# Reading substitutions in a nanobody against carboxymuconolactone decarboxylase

The starting design is a 116-residue nanobody modelled against a carboxymuconolactone decarboxylase from Actinomycetota. All structures and binding changes here come from computation, not from the lab.

Target sequence: MRSSRRRLSFGTQPTKGATMAASADTPVLDLLSSMTAESVVVSGLDPQSLMVARIAALVATDAPAISYVLNLEAAVEAGIDATQVQGVLTAVAPIVGTVRVASALGKIADALEIELEIAELQAQSEE

Starting binder: EVQLVESGGGQVETGGSLRLSCQASGSTHEIIGMAWFRQRPGKEREFVATINLITGLTTYGSSVKGRFTISRDNAKSTVYLQMNSLKPEDTAVYYCYAKMFRRSSWGQGTQVTVSS

Folding the sequences together gives this model.
């Protein structure tokens, strides 16, 4: 699967999903996504317990923003809401300390501010 | 899918107050932030206020800071905009906005008219 998108032919597709390729695209992110999915299957935890554990681990390790985004999205798909995310941050604070919790809050706040700027620009161009 | 319904708009005199409400329904657990935007006559839609539902942080547009307050009902997916010291320049249609990670939703808007 060496394919791409500005060209033509490898045969899956869209069927074309093939893959192997394509453009180099993001082999490290692809591996990380695969590990994340496989870990879900193997862990034997129910989806909400799994995502609570993962959020706690992100805070404890001071994970980069991309890891927060990917795992918070999965947590919401598992049925965890914003109040429950607050609860996880609150629950781990005595263990991980205020700096790690503040770092997590900052990454989450910055993501929303960017989305609101995009929404404003999109609303202006649609009018 | 998230639906938003605004209420609380109306007509008020300069210096008066109004409180807008936005009720969210549907997949409300997916909402990570809620905001108010407005469109004044002849102008483009502009940001008014937001609350991040994960962090609790609020942010305001410069023209309304100190006069408007966004808040939420902790037990419900309802967000409020308390508008004090209203001016004729605040006359607009006010829209509720909800952000999920990959989606967003807009309300239909509620008219606020501030008369001199």
């Amino acid at each position: 699967m060496r394919s791409s998108r500005r060209r033509l032919s490898f045969g899956t597709q869209p069927t074309k999903g093939a893959t192997m390729a394509a453009s180099a695209d993001t082999p490290v992110l692809d591996l990380l996504s695969s590990m994340t999915a496989e870990s879900v299957v193997v862990s034997g935890l129910d989806p909400q317990s799994l995502m609570v554990a993962r959020i706690a681990a992100l805070v404890a390790t001071d994970a980069p923003a991309i890891s927060y985004v990917l795992n918070l999205e999965a947590a919401v798909e598992a049925g965890i809401d914003a109040t429950q995310v607050q609860g996880v941050l609150t629950a781990v604070a005595p263990i991980v300390g205020t700096v790690r919790v503040a770092s997590a809050l900052g990454k989450i706040a910055d993501a929303l501010e960017i989305e609101l700027e995009i929404a404003e620009l999109q609303a202006q161009s649609e009018e | 899918e998230v639906q938003l319904v605004e209420s609380g708009g109306g007509q008020v005199e300069t210096g008066g107050s109004l409180r807008l409400s936005c009720q969210a329904s549907g997949s409300t657990h997916e909402i990570i932030g809620m905001a108010w935007f407005r469109q004044r006559p002849g102008k483009e839609r502009e940001f008014v206020a937001t609350i991040n539902l994960i962090t609790g942080l609020t942010t305001y547009g410069s023209s309304v800071k100190g006069r408007f307050t966004i808040s939420r009902d902790n037990a419900k997916s309802t967000v409020y905009l308390q508008m004090n010291s209203l001016k004729p320049e605040d006359t607009a249609v006010y829209y509720c906005y909800a952000k999920m990670f990959r989606r967003s939703s807009w309300g239909q808007g509620t008219q606020v008219t501030v008369s001199s």

Residues are numbered sequentially along each chain, without an antibody numbering scheme.

The nanobody lies against a mostly helical surface. In CDR2, I54 and T55 meet a nonpolar patch that includes target V85, L105 and I108. In CDR3, Y97 rests on target L116 and A119, and F101 on target L72, E73 and V76, while K99 and R102 form salt bridges with target E115 and E73, respectively. CDR1 touches target V76, and the framework reaches the target's C-terminal stretch, from E120 to E127. This design is the current lead until a variant outperforms it.

## Trial 1: N52Y

N52Y on the binder sends predicted binding down relative to the current lead. N52, in CDR2, sits against target L112, whereas the tyrosine variant cannot be placed on the target with confidence. The ring may be too bulky for this spot, and the starting design remains the lead.

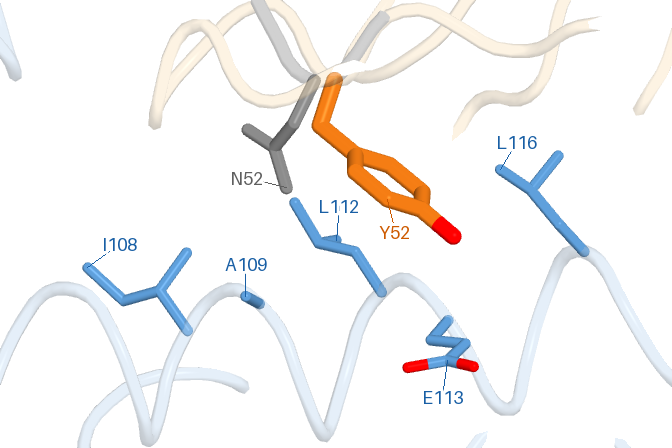
N52Y near target I108, A109, L112, E113 and L116, with the old side chain in gray, the new one in orange and target residues in blue. Here and below, any dashes link polar atoms that lie close in one sampled model; the description keeps to bonds found in a majority of the models.

## Trial 2: G33R

With G33R, the modelled association with the target seems to deteriorate. G33, in CDR1, only grazes target L112, and arginine leaves no reliable pose. A long, charged side chain probably fits poorly beside that leucine, so glycine stays.

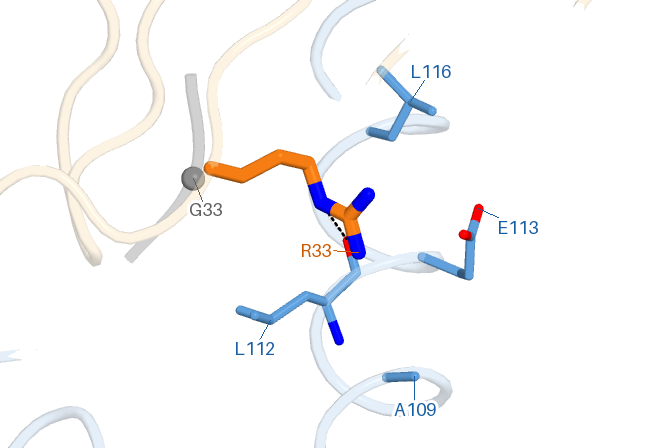
G33R near target A109, L112, E113 and L116.

## Trial 3: I54R

When it comes to I54R, predicted binding gets worse. I54 nestles against target A82, V85 and I108, and its backbone hydrogen-bonds to target Q86. The arginine variant's placement is uncertain, plausibly because a charge is costly to bury among nonpolar side chains. Isoleucine is retained.

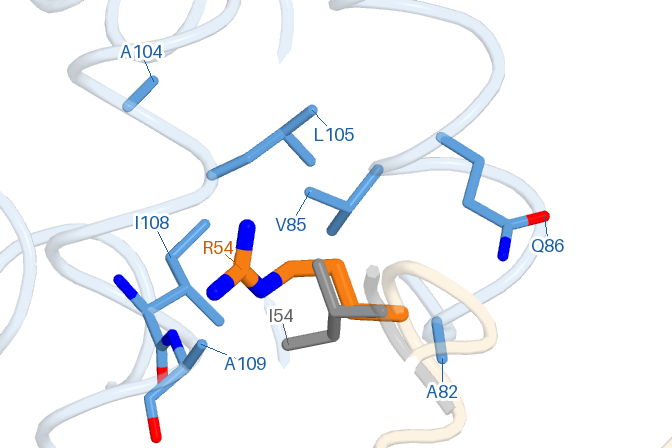
I54R, laid onto the earlier design's pose, with target A82, V85, Q86, L105 and I108 among the residues drawn.

## Trial 4: A35L/F101Y

There is reason to expect that A35L/F101Y makes binding weaker. A35, in CDR1, lightly brushes target L116, while F101 covers target L72, E73 and V76. Together the substitutions yield no dependable pose. Both add bulk, but the trial cannot show which is responsible, and neither is kept.

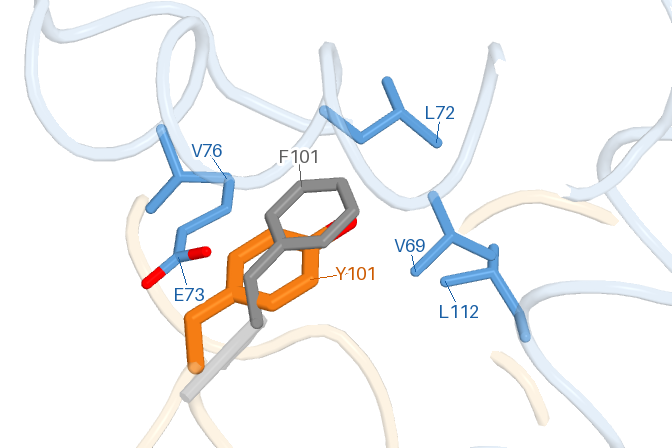
F101Y near target V69, L72, E73, V76 and L112.

## Trial 5: F101V/R102K

For F101V/R102K, predicted binding is higher. V101 still touches target E73 but gives up the ring's contacts with target L72 and V76. K102 preserves arginine's packing and salt bridge with target E73.

Smaller side chains might let CDR3 settle more comfortably, although the contacts do not explain the gain and neither substitution can take sole credit. The pair becomes the current lead.

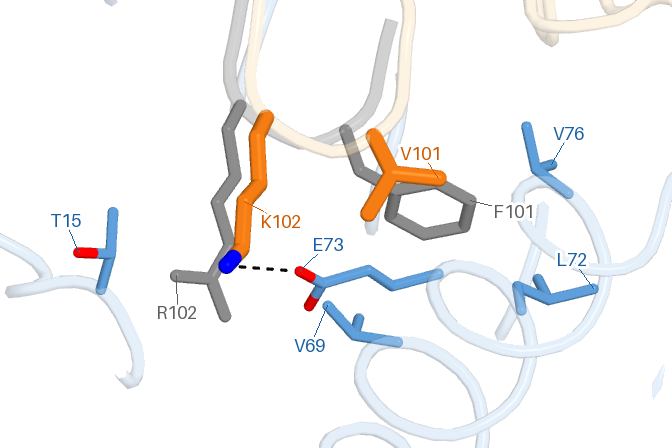
F101V/R102K near target T15, V69, L72, E73 and V76.

## Trial 6: L53Y

Following L53Y, computed affinity increases over the current lead. Position 53, in CDR2, hydrogen-bonds through its backbone to target Q86 both before and after. The new contact is nearby, where binder T55 regains its starting contact with target A109. Tyrosine may therefore help indirectly, by adjusting how the loop sits. L53Y joins the lead.

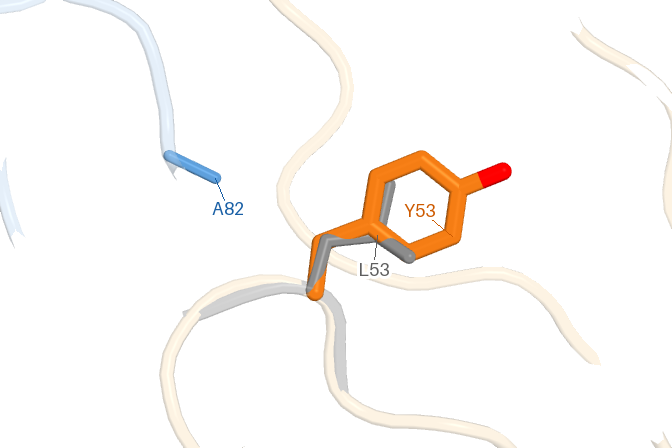
L53Y beside target A82.

## Trial 7: T55V

T55V brings predicted binding down. Valine has nearly the shape of threonine and meets the same target residues, L105, I108 and A109, so the contacts leave the loss unexplained. The hydroxyl may support the loop or interact favorably with water. T55 stays, a reminder that nonpolar neighbors do not guarantee a benefit from removing polarity.

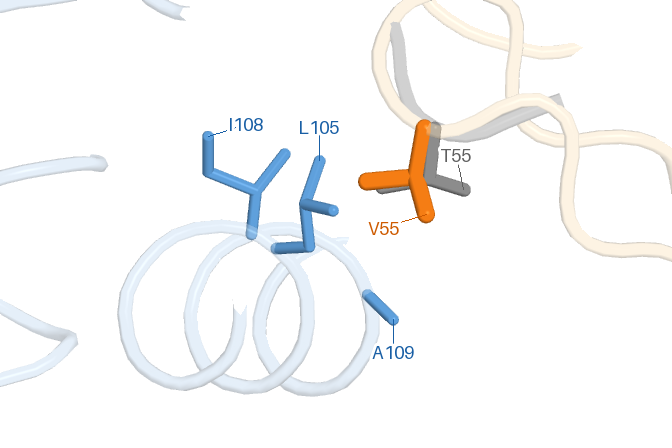
T55V against target L105, I108 and A109.

## Trial 8: A35N

With A35N, the modelled association seems to deteriorate sharply. Alanine's slight contact with target L116 gives way to a complex with no well-defined arrangement. A larger, polar amide may be hard to accommodate beside that leucine. A size limit would also fit the earlier A35L variant, though that carried a second substitution. Alanine remains.

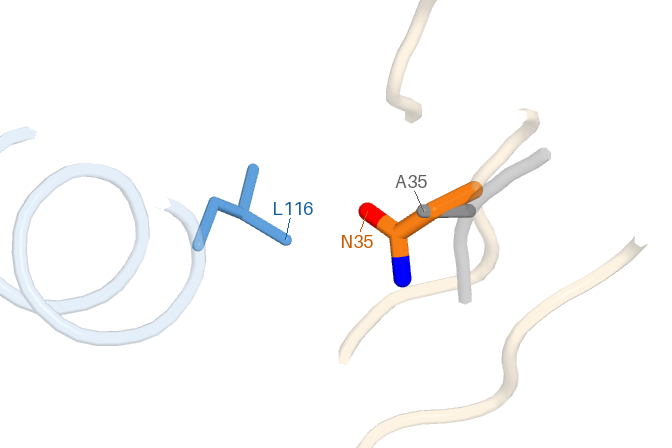
A35N beside target L116.

## Trial 9: I54D

As for I54D, predicted binding gets much worse. In the current lead, I54 contacts target L72 as well as A82, V85 and I108, and with aspartate no convincing pose emerges. Charges of both signs have now fared poorly here, suggesting that this patch needs a hydrophobic partner. I54 is kept.

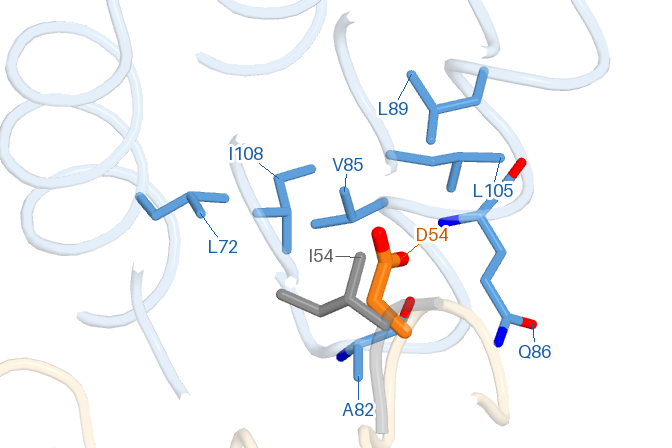
I54D, laid onto the earlier design's pose, with target L72, A82, V85, Q86 and I108 among the residues drawn.

## Trial 10: Y97W

Y97W can be expected to make binding neither stronger nor weaker. Tryptophan keeps tyrosine's contacts with target L116 and A119 and extends to target L112 and E115, while binder F47 picks up target L116. The larger ring evidently fits, but broader contact brings no clear advantage, so the lead keeps Y97.

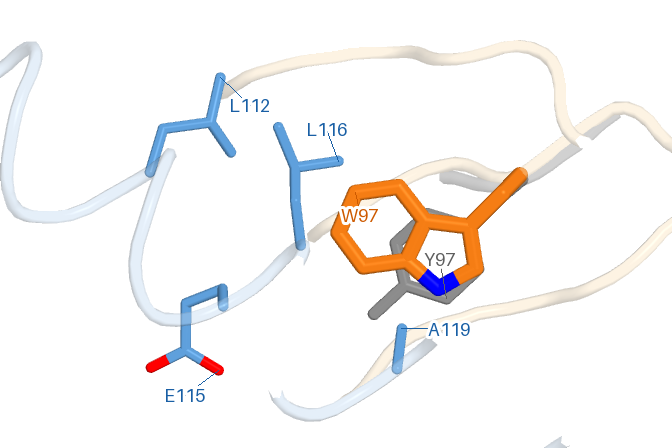
Y97W against target L112, E115, L116 and A119.

## Trial 11: Y97R

For Y97R, predicted binding is far lower. The aromatic ring that rests on target L116 and A119 is gone, and the variant cannot be positioned reliably. Although target E115 is nearby, a flexible, charged chain seems a poor replacement for a broad packing surface. The substitution is discarded.

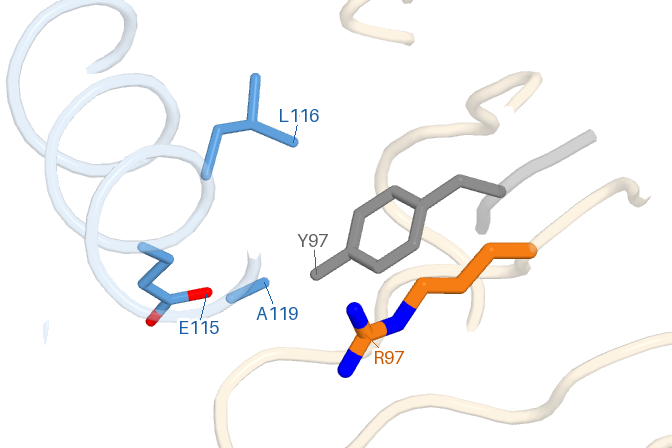
Y97R near target E115, L116 and A119.

## Trial 12: Y97W/V101I

Computed affinity following Y97W/V101I decreases relative to the current lead. W97 again spans target L112, E115, L116 and A119, and binder F47 again reaches L116. I101 adds target L72 to the E73 and V76 contacts that valine makes in this lead.

Because Y97W alone is neutral, the loss probably comes from isoleucine or from the combination, though the contacts do not show why. The lead is unchanged.

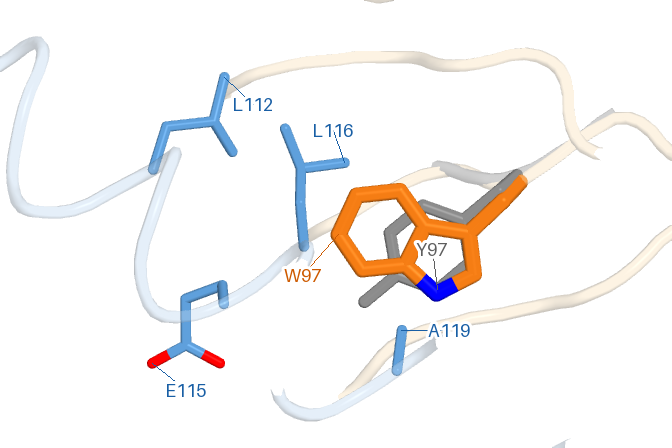
Y97W with target L112, E115, L116 and A119.

## Trial 13: Y97H

Y97H takes predicted binding steeply down. Tyrosine's seat on target L116 and A119 is replaced by an uncertain pose. Histidine is aromatic but smaller and more polar, so the variants at this position together suggest a need for a large, mostly nonpolar ring. Tyrosine stays.

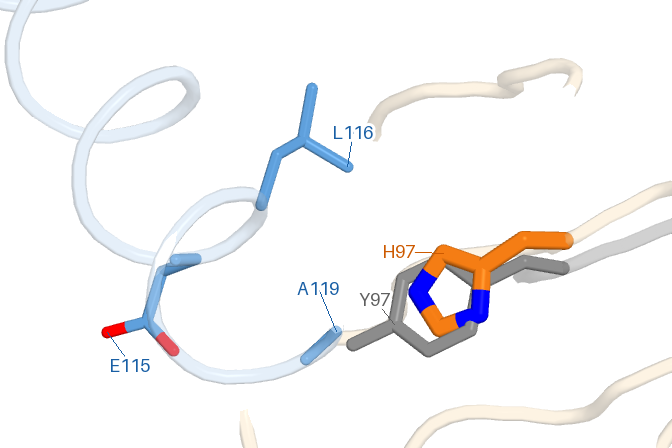
Y97H near target E115, L116 and A119.

## Trial 14: V101K

With V101K, the modelled association seems to deteriorate severely. Valine lies against target E73 and V76, whereas the lysine variant has no trustworthy placement. The glutamate might look like a partner for lysine, but the neighboring nonpolar surface probably disfavors a charge. V101 is retained.

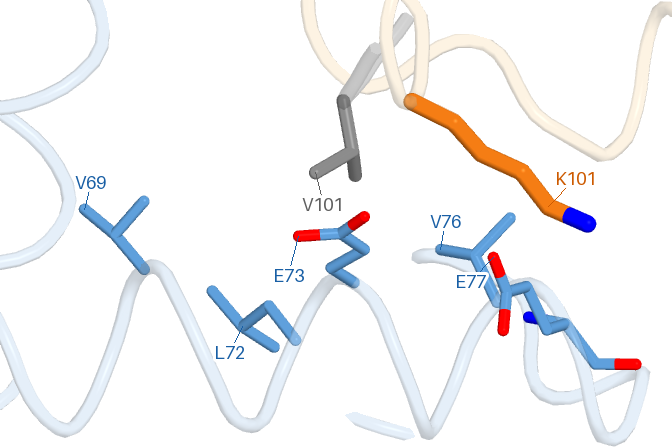
V101K, laid onto the earlier design's pose, near target V69, L72, E73, V76 and E77.

## Trial 15: K99H/V101L

When it comes to K99H/V101L, predicted binding stays about where it was. H99 still lies against target L112 and E115 but loses lysine's salt bridge to E115. L101 keeps target E73 and trades target V76 for L72. The salt bridge may be dispensable, or the two substitutions may offset each other. Neither is carried forward.

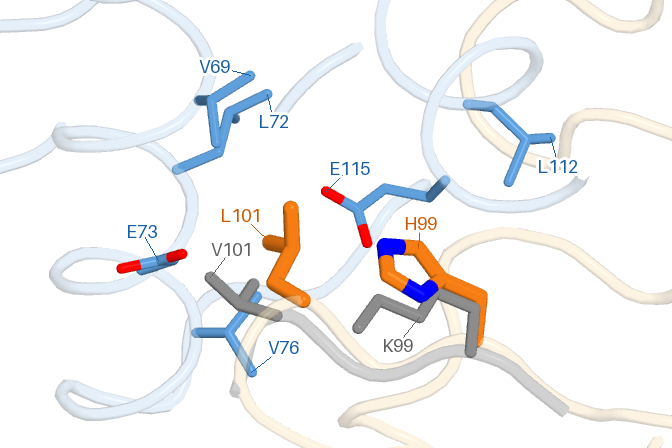
K99H/V101L near target V69, L72, E73, V76, L112 and E115.

## Trial 16: K99D

There is reason to expect that K99D makes binding much stronger. Aspartate keeps the contacts with target L112 and E115, yet replaces the salt bridge with a negative charge close to E115, which would ordinarily be unfavorable.

The surrounding contacts offer a possible explanation. Binder V101 and K102 both gain target V69, and the K102 backbone forms a hydrogen bond to target E115. Meanwhile, binder T55 loses target A109 and V101 loses target V76. The shorter side chain may let CDR3 reseat in a way that outweighs the repulsion. K99D enters the current lead.

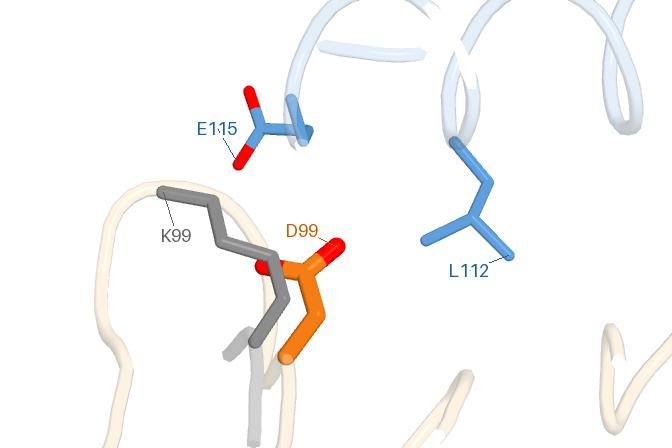
K99D beside target L112 and E115.

## Trial 17: I51V

For I51V, predicted binding is steady. Both side chains at this CDR2 position make only marginal contact with target L112. Elsewhere, binder T55 recovers target A109 and binder Q39 loses its hydrogen bond to target E127. Position 51 appears peripheral, and the lead keeps isoleucine.

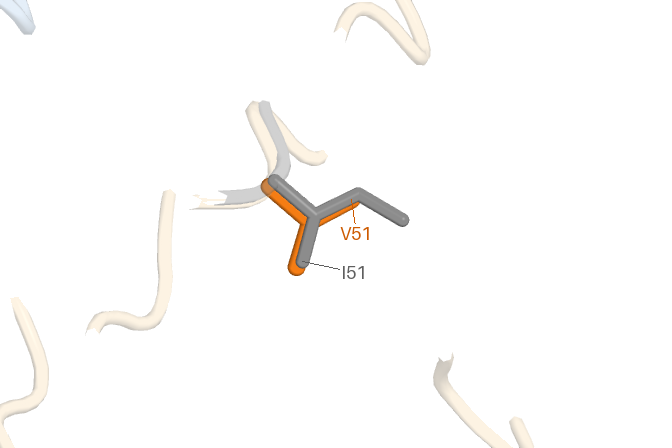
I51V, with no target residue close enough to be drawn.

## The resulting design

The best design overall carries L53Y/K99D/F101V/R102K. Its interface is modelled with confidence, and its predicted binding is far better than that of the starting design.

Final binder: EVQLVESGGGQVETGGSLRLSCQASGSTHEIIGMAWFRQRPGKEREFVATINYITGLTTYGSSVKGRFTISRDNAKSTVYLQMNSLKPEDTAVYYCYADMVKRSSWGQGTQVTVSS

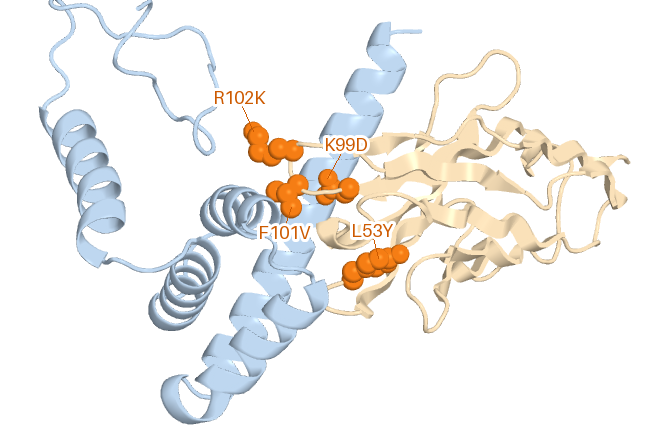
The whole final complex, with the target in pale blue, the binder in pale orange and side chains that differ from the start as orange spheres.

## What this target wants from a binder

The predictions favor hydrophobic packing at two main places. Binder I54 meets target L72, A82, V85 and I108, and a large aromatic at binder position 97, tyrosine or equally tryptophan, covers target L116 and A119. In CDR2, they also prefer N52 against target L112, T55 against target L105 and I108, and Y53, whose backbone joins that of I54 in hydrogen-bonding to target Q86.

In CDR3, the favored combination is a short aspartate at 99 with V101 and K102, the latter pair lying against target V69 and E73. The loop's overall fit seems to matter more than its original salt bridges. Framework contacts from F37, Q39, E44, R45, F47 and W106 complete the interface along the target's C-terminal stretch, although none was tested by substitution.

The predictions argue against charge at binder position 54, arginine or histidine at 97, lysine at 101 and valine at 55. They also favor keeping G33, A35 and N52 small. Extra contacts or an apparent charge match are not enough to recommend a substitution on this surface.